# Side-chain replacements in a nanobody against a Duganella protein

The target is the surface-adhesin protein E-like domain-containing protein from Duganella.

Target sequence: MKIPFIFAGLLLVSVNAAADWTKLTTHPGQVEYVDFSTVRTDGALKQIWQLQDFETEKCIGAACYRSIKSLHQYDCKHETSRIKYVVFYAEAMGQGRDLKTLNERELGSDGEFAPVVPGTQGYYEFQGICGTEQKKK

Starting nanobody, numbered sequentially along its chain: EVQLVESGGGLVQAGGSLRLSCAASGSLSKILGVGWYRQAPGKQRVVVASISNDGSTRYSNSVKGRFTISRDNAKNTVYLQMNSLKPEDTAVYYCWLFGSRLLDYWGQGTQVTVSS

Predicted complex (target, then binder):
Amino acid sequence: MKIPFIFAGLLLVSVNAAADWTKLTTHPGQVEYVDFSTVRTDGALKQIWQLQDFETEKCIGAACYRSIKSLHQYDCKHETSRIKYVVFYAEAMGQGRDLKTLNERELGSDGEFAPVVPGTQGYYEFQGICGTEQKKK
Amino acid sequence: EVQLVESGGGLVQAGGSLRLSCAASGSLSKILGVGWYRQAPGKQRVVVASISNDGSTRYSNSVKGRFTISRDNAKNTVYLQMNSLKPEDTAVYYCWLFGSRLLDYWGQGTQVTVSS
């Protein structure tokens, strides 16, 4: 029996990669998403990937991008957060070549832990990631 | 919140020059990029020129050699010197700022009209 084509269909690894962007906020020319399936613990911190998708191609230096992904870290105990990485992508929805990466030392105050402010999108993410832990105490 | 205020647009004859200014104010995070974009009637907004946080510049092919972007860090102001203007440069020009909070900020736009 010839089933090599099923193996290609089974390699729809894209099911995992593309499955779970949840829209958070729409701004003029920009939509923000989060992927709650990417939540992970890094020591005392929890972290999650966020995606921003732009209507207009933008350029920072040689990097002309349509979307970015950012890794956000949350300290659930102290209710603080920072941005750890920002990755620029050539195509929409985090697709295409990764063009440039900035680390926390390149982000100024946004790369340093600061209080998560109620009423912001960061607070929504914080509640989604840390809420179960905060309920326990 | 960040506010961007453009100035310097107007009507100019082909071959002429204009200098656009954009002043940024408000609660500014670290600026990762600033630039100028333009939108001609019936077209999408496209990049004209930008400066990254390391100071490197980029120009669209249609404006290279004619336009110069610069920045005054002390005033949080970005400039676009536009020389040898052509009728196809006619557009609304928008100031753009991208901060480390990963938000775009746009000015209201300033009209540039180049008559032939």

All structures and binding effects described here are computed, not measured.

1. The starting nanobody is the first parent sequence. What happens with methionine in place of its Gly33 (CDR1) and isoleucine in place of its Leu102 (CDR3)? Predicted affinity is far lower. In the parent, Gly33 grazes target Ile60, while Leu102 rests against target Ile68, Ile83 and Val86 and hydrogen-bonds through its backbone to target Gln52. The design cannot be placed reliably on the target, so crowding by methionine or by isoleucine's branch near the backbone is only a guess.

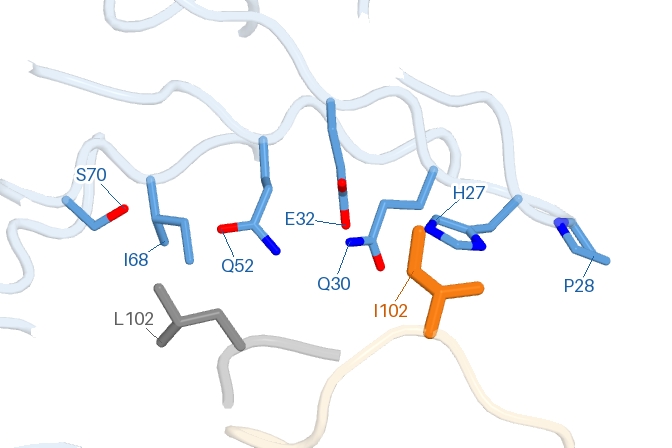
Isoleucine (orange) in place of Leu102 (gray), overlaid on the parent's pose, with target residues including Gln52 and Ile68 in blue. These views use one predicted model apiece and draw its polar contacts as dashes; a bond that most other predictions lack is treated as absent in the text.

2. What about isoleucine in place of Gly33, valine in place of Arg58 (CDR2) and phenylalanine in place of Leu102? This design is far less likely to bind, by the model. The parent's Arg58 lies against target Cys59 and Cys64, but no dependable structure shows the new contacts. Positions 33 and 102 both gain bulk, and either may lack room for it.

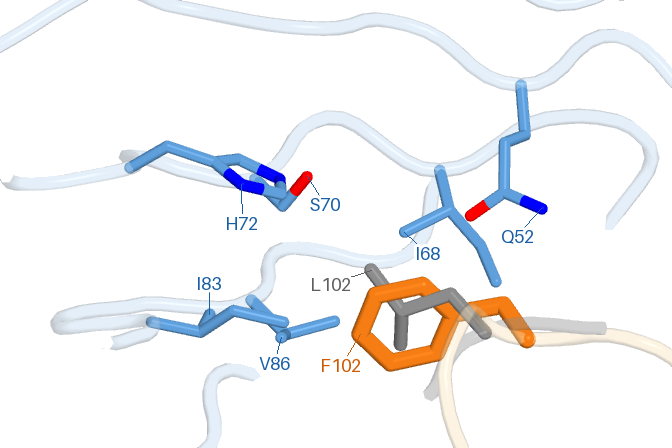
Phenylalanine in place of Leu102, with target Gln52, Ile68, Ile83 and Val86.

3. How does CDR2 respond to alanine in place of Ser50 and isoleucine in place of Thr57? Predicted affinity is higher, and both replacements are carried forward. Ala50 still touches target Cys59 but gives up serine's hydrogen bond to that residue's backbone. Ile57 brushes target Gly61 and Ala62, whereas threonine had no lasting contact. Since CDR3 also loses some packing, the contacts do not readily explain the gain.

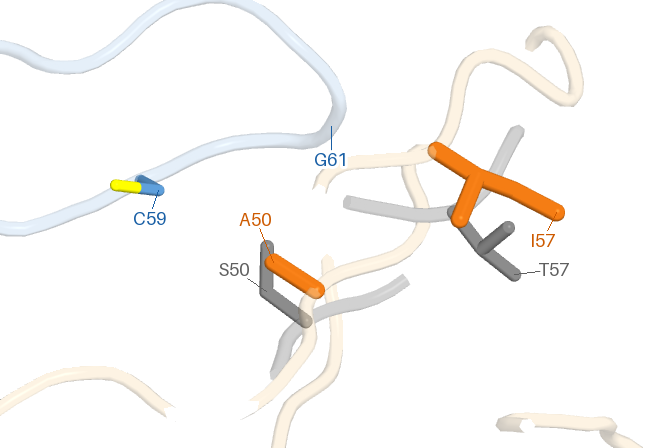
Alanine in place of Ser50 and isoleucine in place of Thr57, with target Cys59 and Gly61.

4. What follows from histidine in place of Lys30 (CDR1), aspartate in place of Ser56 (CDR2) and glutamate in place of Asp104 (CDR3)? The design is more likely to bind, by the model, and becomes the parent sequence. His30 keeps lysine's contacts with target Leu107 and Gly108 and adds hydrogen bonds to the target's Asp110 and Leu107 backbone. Asp56 retains a hydrogen bond to the backbone of target Ala62 and now meets neighboring Gly61. The longer Glu104 preserves a salt bridge to target Lys58 while reaching target Phe54. Any of the three could contribute.

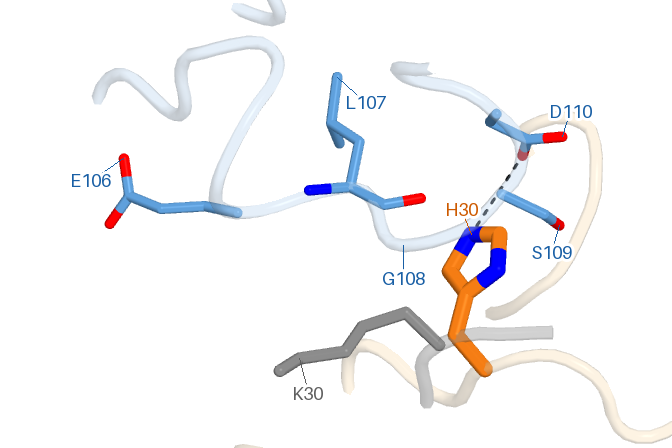
Histidine in place of Lys30, with target Leu107, Gly108 and Asp110.

5. What comes of serine in place of Ala50 and tyrosine in place of Arg58? Predicted affinity is about the same, so the parent stays. Ser50 hydrogen-bonds to the target backbone at Cys59 and Gly61. Tyr58, like arginine, covers target Cys59 and Cys64, but trades target Ala62 for Gly61. CDR1 loses contacts with target Leu107 and Asp110, perhaps offsetting the new bonds.

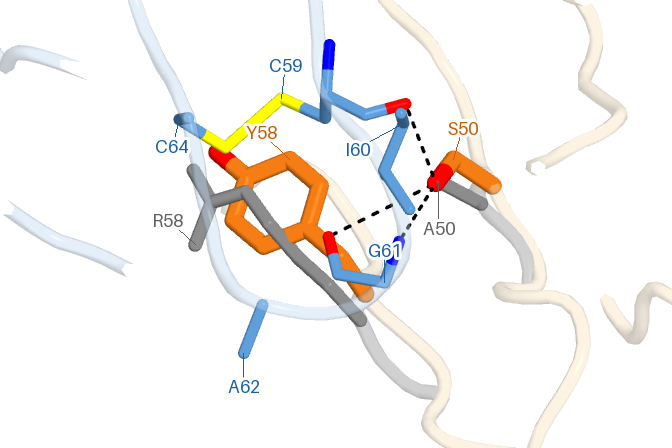
Serine in place of Ala50 and tyrosine in place of Arg58, with target Cys59, Gly61 and Cys64.

6. How does the nanobody fare with isoleucine in place of His30 and glutamine in place of Glu104? Its predicted affinity is lower, and neither is kept. Ile30 lies along target residues Leu107 to Asp110 without histidine's hydrogen bonds. Neutral Gln104 hydrogen-bonds to the target's Gln30 and Pro28 backbone but forfeits the salt bridge to target Lys58. Either loss might be responsible.

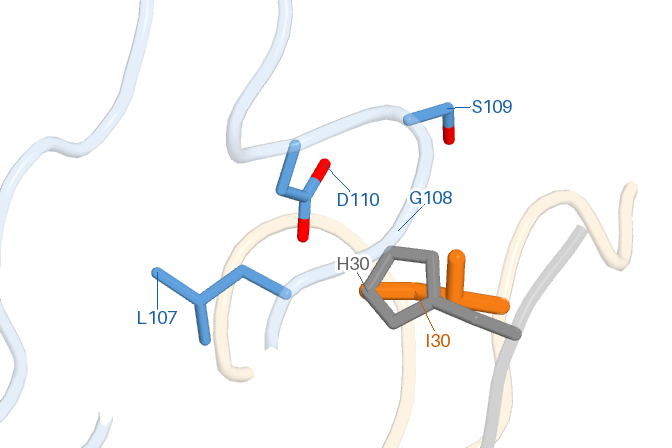
Isoleucine in place of His30, with target residues Leu107 to Asp110.

7. What is the effect of tyrosine in place of both Leu32 (CDR1) and Arg58? Predicted affinity is higher, making this the parent sequence. Tyr32 preserves leucine's packing against target Leu102 and Leu107 and adds a hydrogen bond to target Asp110, although His30 loses some contacts. A ring tipped with a hydroxyl plausibly suits this greasy patch with its acidic edge. Tyr58 keeps target Cys59 and Cys64 covered. Neither tyrosine is tested alone, so the credit belongs to the pair.

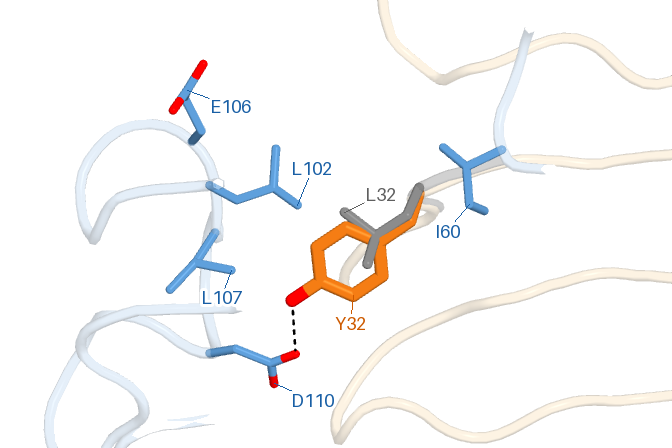
Tyrosine in place of Leu32, with target Leu102, Leu107 and Asp110.

8. What do arginine in place of His30 and alanine in place of Ser100 (CDR3) do? They leave predicted affinity essentially unchanged and are not kept. Arg30 still touches target Leu107 and Gly108 and gains a hydrogen bond to the backbone of target Glu106, while binder Ser29 loses one to target Ser109, possibly an even trade. Position 100 only skims the target with either side chain.

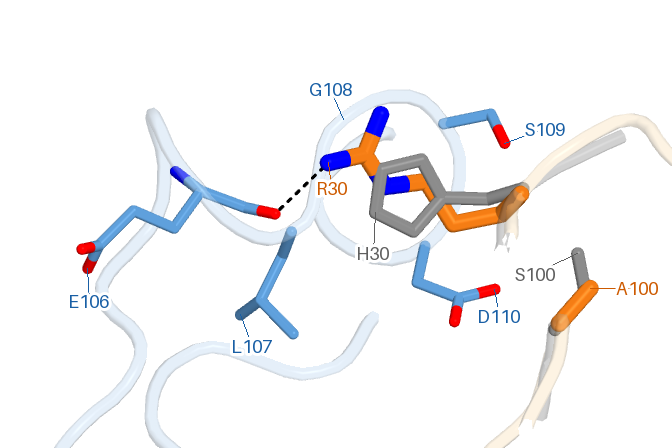
Arginine in place of His30 and alanine in place of Ser100, with target residues Glu106 to Asp110.

9. What results from arginine in place of Gly33 and aspartate in place of Trp96 (CDR3)? The design is much less likely to bind, by the model. Trp96 spans target Lys58, Cys59 and Ile60, whereas Asp96 offers only a salt bridge to that lysine. Arg33 hydrogen-bonds to target Tyr65 but brings positive charge close to the same lysine. Lost packing and repulsion are both plausible costs.

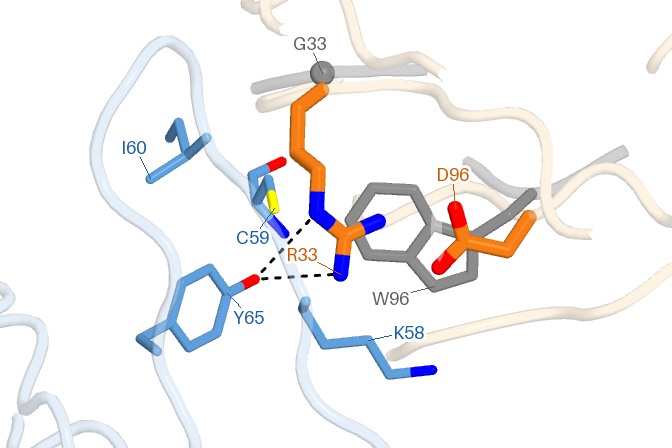
Arginine in place of Gly33 and aspartate in place of Trp96, with target Lys58, Cys59, Ile60 and Tyr65.

10. What about lysine in place of His30 and tryptophan in place of Arg101 (CDR3)? Binding is about as likely as before, by the model, and the parent stays. Lys30 hydrogen-bonds to the backbone of target Glu106, and binder Ser29 again loses its bond. Trp101 adds packing against target Arg82 and Ile83 and keeps the hydrogen bond to target Asp110. That bond uses the binder's backbone, which may explain the tolerance.

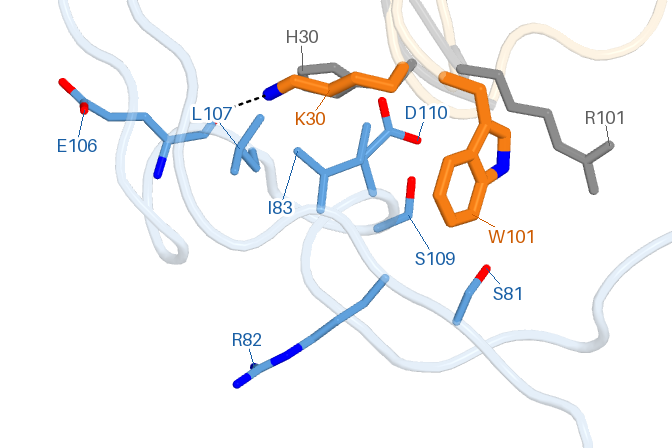
Lysine in place of His30 and tryptophan in place of Arg101, with target Arg82, Ile83, Glu106 and Asp110.

11. What happens with glycine in place of Ser52 (CDR2), glutamine in place of Asp56 and proline in place of Phe98 (CDR3)? Predicted affinity is much lower, and no trustworthy complex emerges. In the parent, Ser52 touches target Ile60, Asp56 holds the adjoining target loop, and Phe98 sits against target Ile60, Ile68 and Phe88. Removing the aromatic ring from that hydrophobic patch is one likely cost among several.

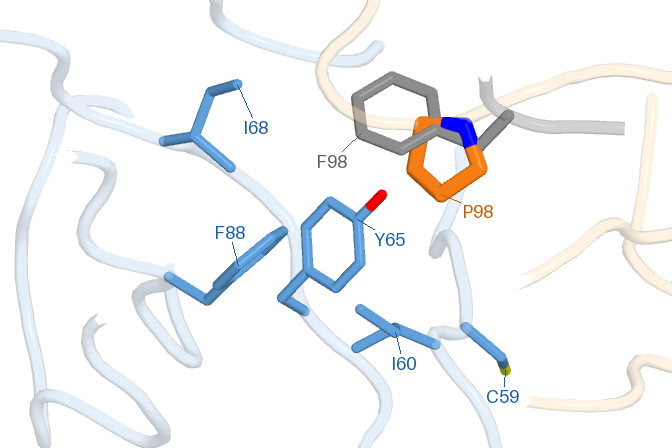
Proline in place of Phe98, with target Ile60, Ile68 and Phe88.

12. How do aspartate in place of Ser29 (CDR1) and valine in place of Tyr58 fare? Predicted affinity holds roughly steady, and neither is adopted. Asp29 loses serine's hydrogen bond to target Ser109. Val58 maintains contact with target Cys59 and Cys64 and adds nearby Gly61 and Ala62, suggesting that this position needs no ring.

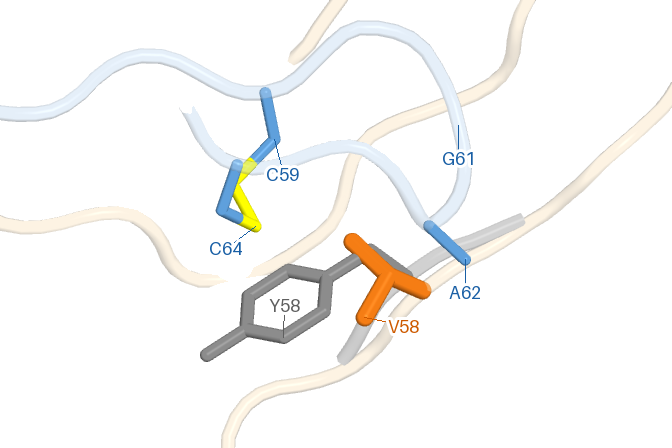
Valine in place of Tyr58, with target Cys59, Gly61, Ala62 and Cys64.

13. What if CDR3 carries arginine in place of Gly99, tyrosine in place of Arg101 and threonine in place of Glu104? By the model, binding is far less likely, and the new contacts are too uncertain to read. The parent's Gly99 grazes target Asp110, its Arg101 backbone bonds to that aspartate, and its Glu104 engages target Gln30, Phe54 and Lys58. Threonine cannot supply the salt bridge, and replacing glycine may distort the loop.

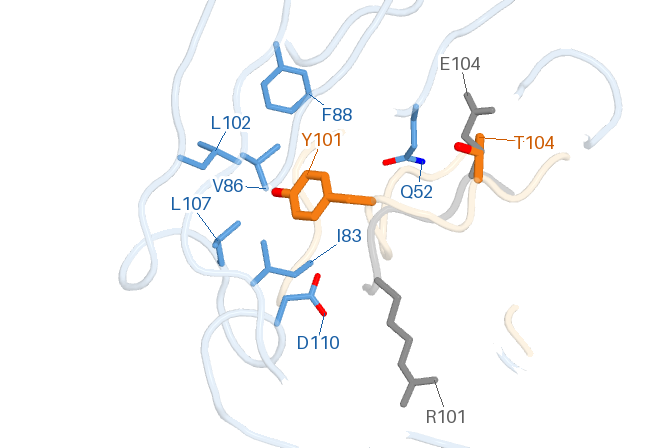
Tyrosine in place of Arg101 and threonine in place of Glu104, overlaid on the parent's pose, with target Ile83, Val86 and Asp110.

14. What comes of isoleucine in place of Ser52 and phenylalanine in place of Tyr58? The design has far lower predicted affinity. Ile52 still touches target Ile60, but position 58 moves from the target's Cys59 and Cys64 to its Ile60 and Gly61. Binder Tyr37, Ala50 and Asp56 lose packing while CDR3 finds new contacts. Extra bulk at position 52 may be displacing the nanobody.

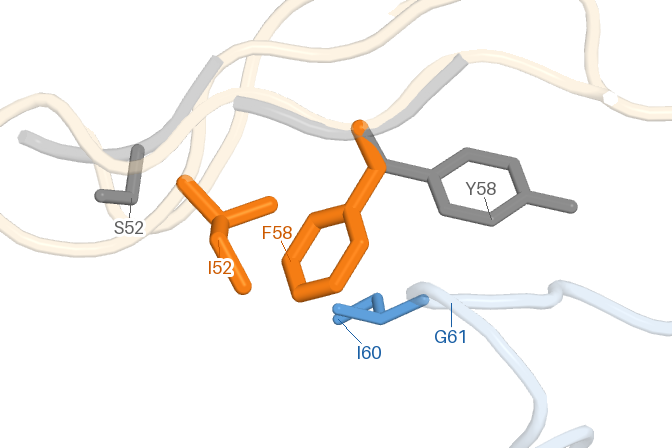
Isoleucine in place of Ser52 and phenylalanine in place of Tyr58, with target Ile60 and Gly61 and the parent overlaid on the new pose.

15. What about threonine in place of Ser52 and alanine in place of Glu104? Predicted affinity is far lower, with no reliable arrangement of the complex. Threonine adds a methyl group where serine meets target Ile60, and alanine cannot reproduce glutamate's bonds to target Gln30 and Lys58. Either could account for the drop.

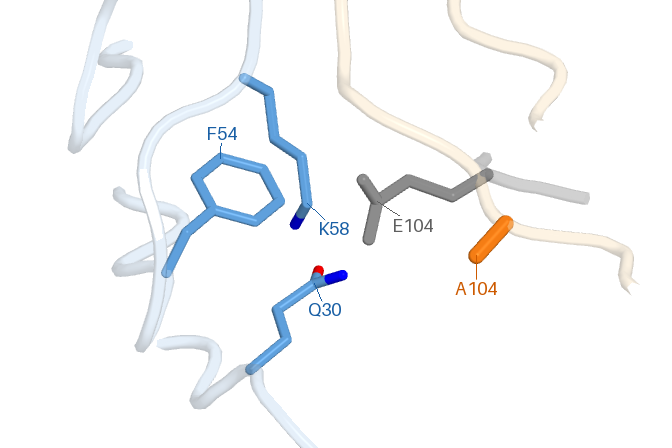
Alanine in place of Glu104, overlaid on the parent's pose, with target Gln30, Phe54 and Lys58.

16. What follows from proline in place of Phe98 and glutamate in place of Ser100? The nanobody is much less likely to bind, by the model. Pro98 makes none of phenylalanine's contacts with target Ile60, Ile68 and Phe88, and binder Trp96 comes away from target Cys59 and Ile60. Glu100 only brushes target Asp110. Lost hydrophobic packing seems the likelier cause, though the added negative charge may contribute.

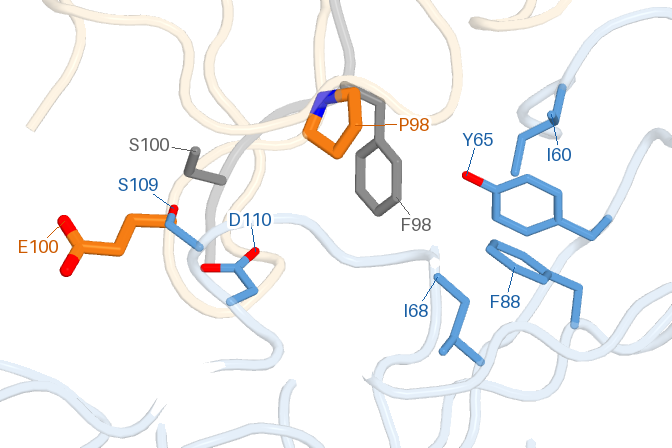
Proline in place of Phe98 and glutamate in place of Ser100, with target Ile60, Ile68, Phe88 and Asp110.

17. What is the effect of lysine in place of Asp56 and asparagine in place of Leu102? Predicted affinity is much lower. Lys56 hardly reaches target Gly61 and Ala62 and loses aspartate's hydrogen bond. Asn102 holds no lasting contact, whereas leucine engages target Gln52, Ile83 and Val86. A polar amide probably suits this largely nonpolar site poorly, but the two effects cannot be separated.

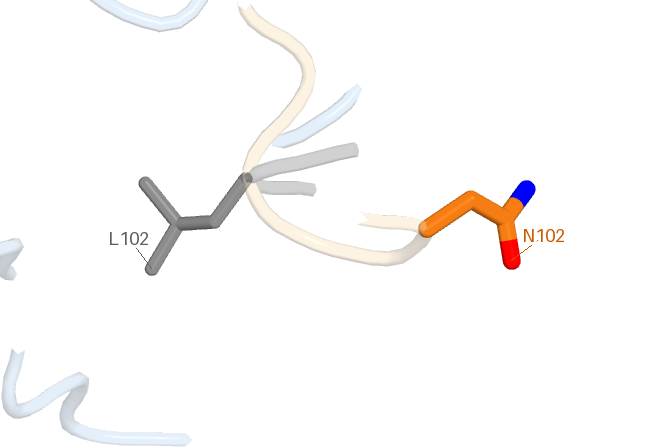
Asparagine in place of Leu102, with the parent overlaid on the new pose and no target residue near enough to draw.

Design 7 is the best overall, with far higher predicted affinity than the starting nanobody. It carries the replacements His30, Tyr32, Ala50, Asp56, Ile57, Tyr58 and Glu104.

Final sequence: EVQLVESGGGLVQAGGSLRLSCAASGSLSHIYGVGWYRQAPGKQRVVVAAISNDGDIYYSNSVKGRFTISRDNAKNTVYLQMNSLKPEDTAVYYCWLFGSRLLEYWGQGTQVTVSS

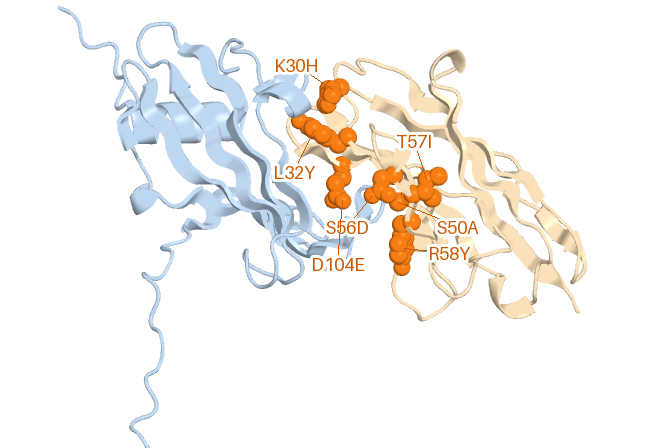
The final complex, with the target pale blue, the nanobody pale orange and the replaced side chains as orange spheres.

The predictions favor a hydrophobic CDR3: Trp96 across target residues Lys58 to Ile60, Phe98 against target Ile60, Ile68 and Phe88, and Leu102 against target Ile83 and Val86. Beside these, they favor acidic Glu104 facing target Lys58, and Tyr32 combining packing with a hydrogen bond to target Asp110. Framework Tyr37, Val47 and Trp106 cover target Lys58 and Cys59, while small Ala50 and Ser52 and hydrogen-bonding Asp56 follow the target from Cys59 to Ala62. Binder position 58 appears to accept tyrosine, arginine or valine, and position 30 histidine, lysine or arginine.

The predictions argue against enlarging binder Gly33 or Ser52, removing the charge at position 104, or disturbing Trp96, Phe98 or Leu102. Each of these cautions is inferred from replacements made in combination.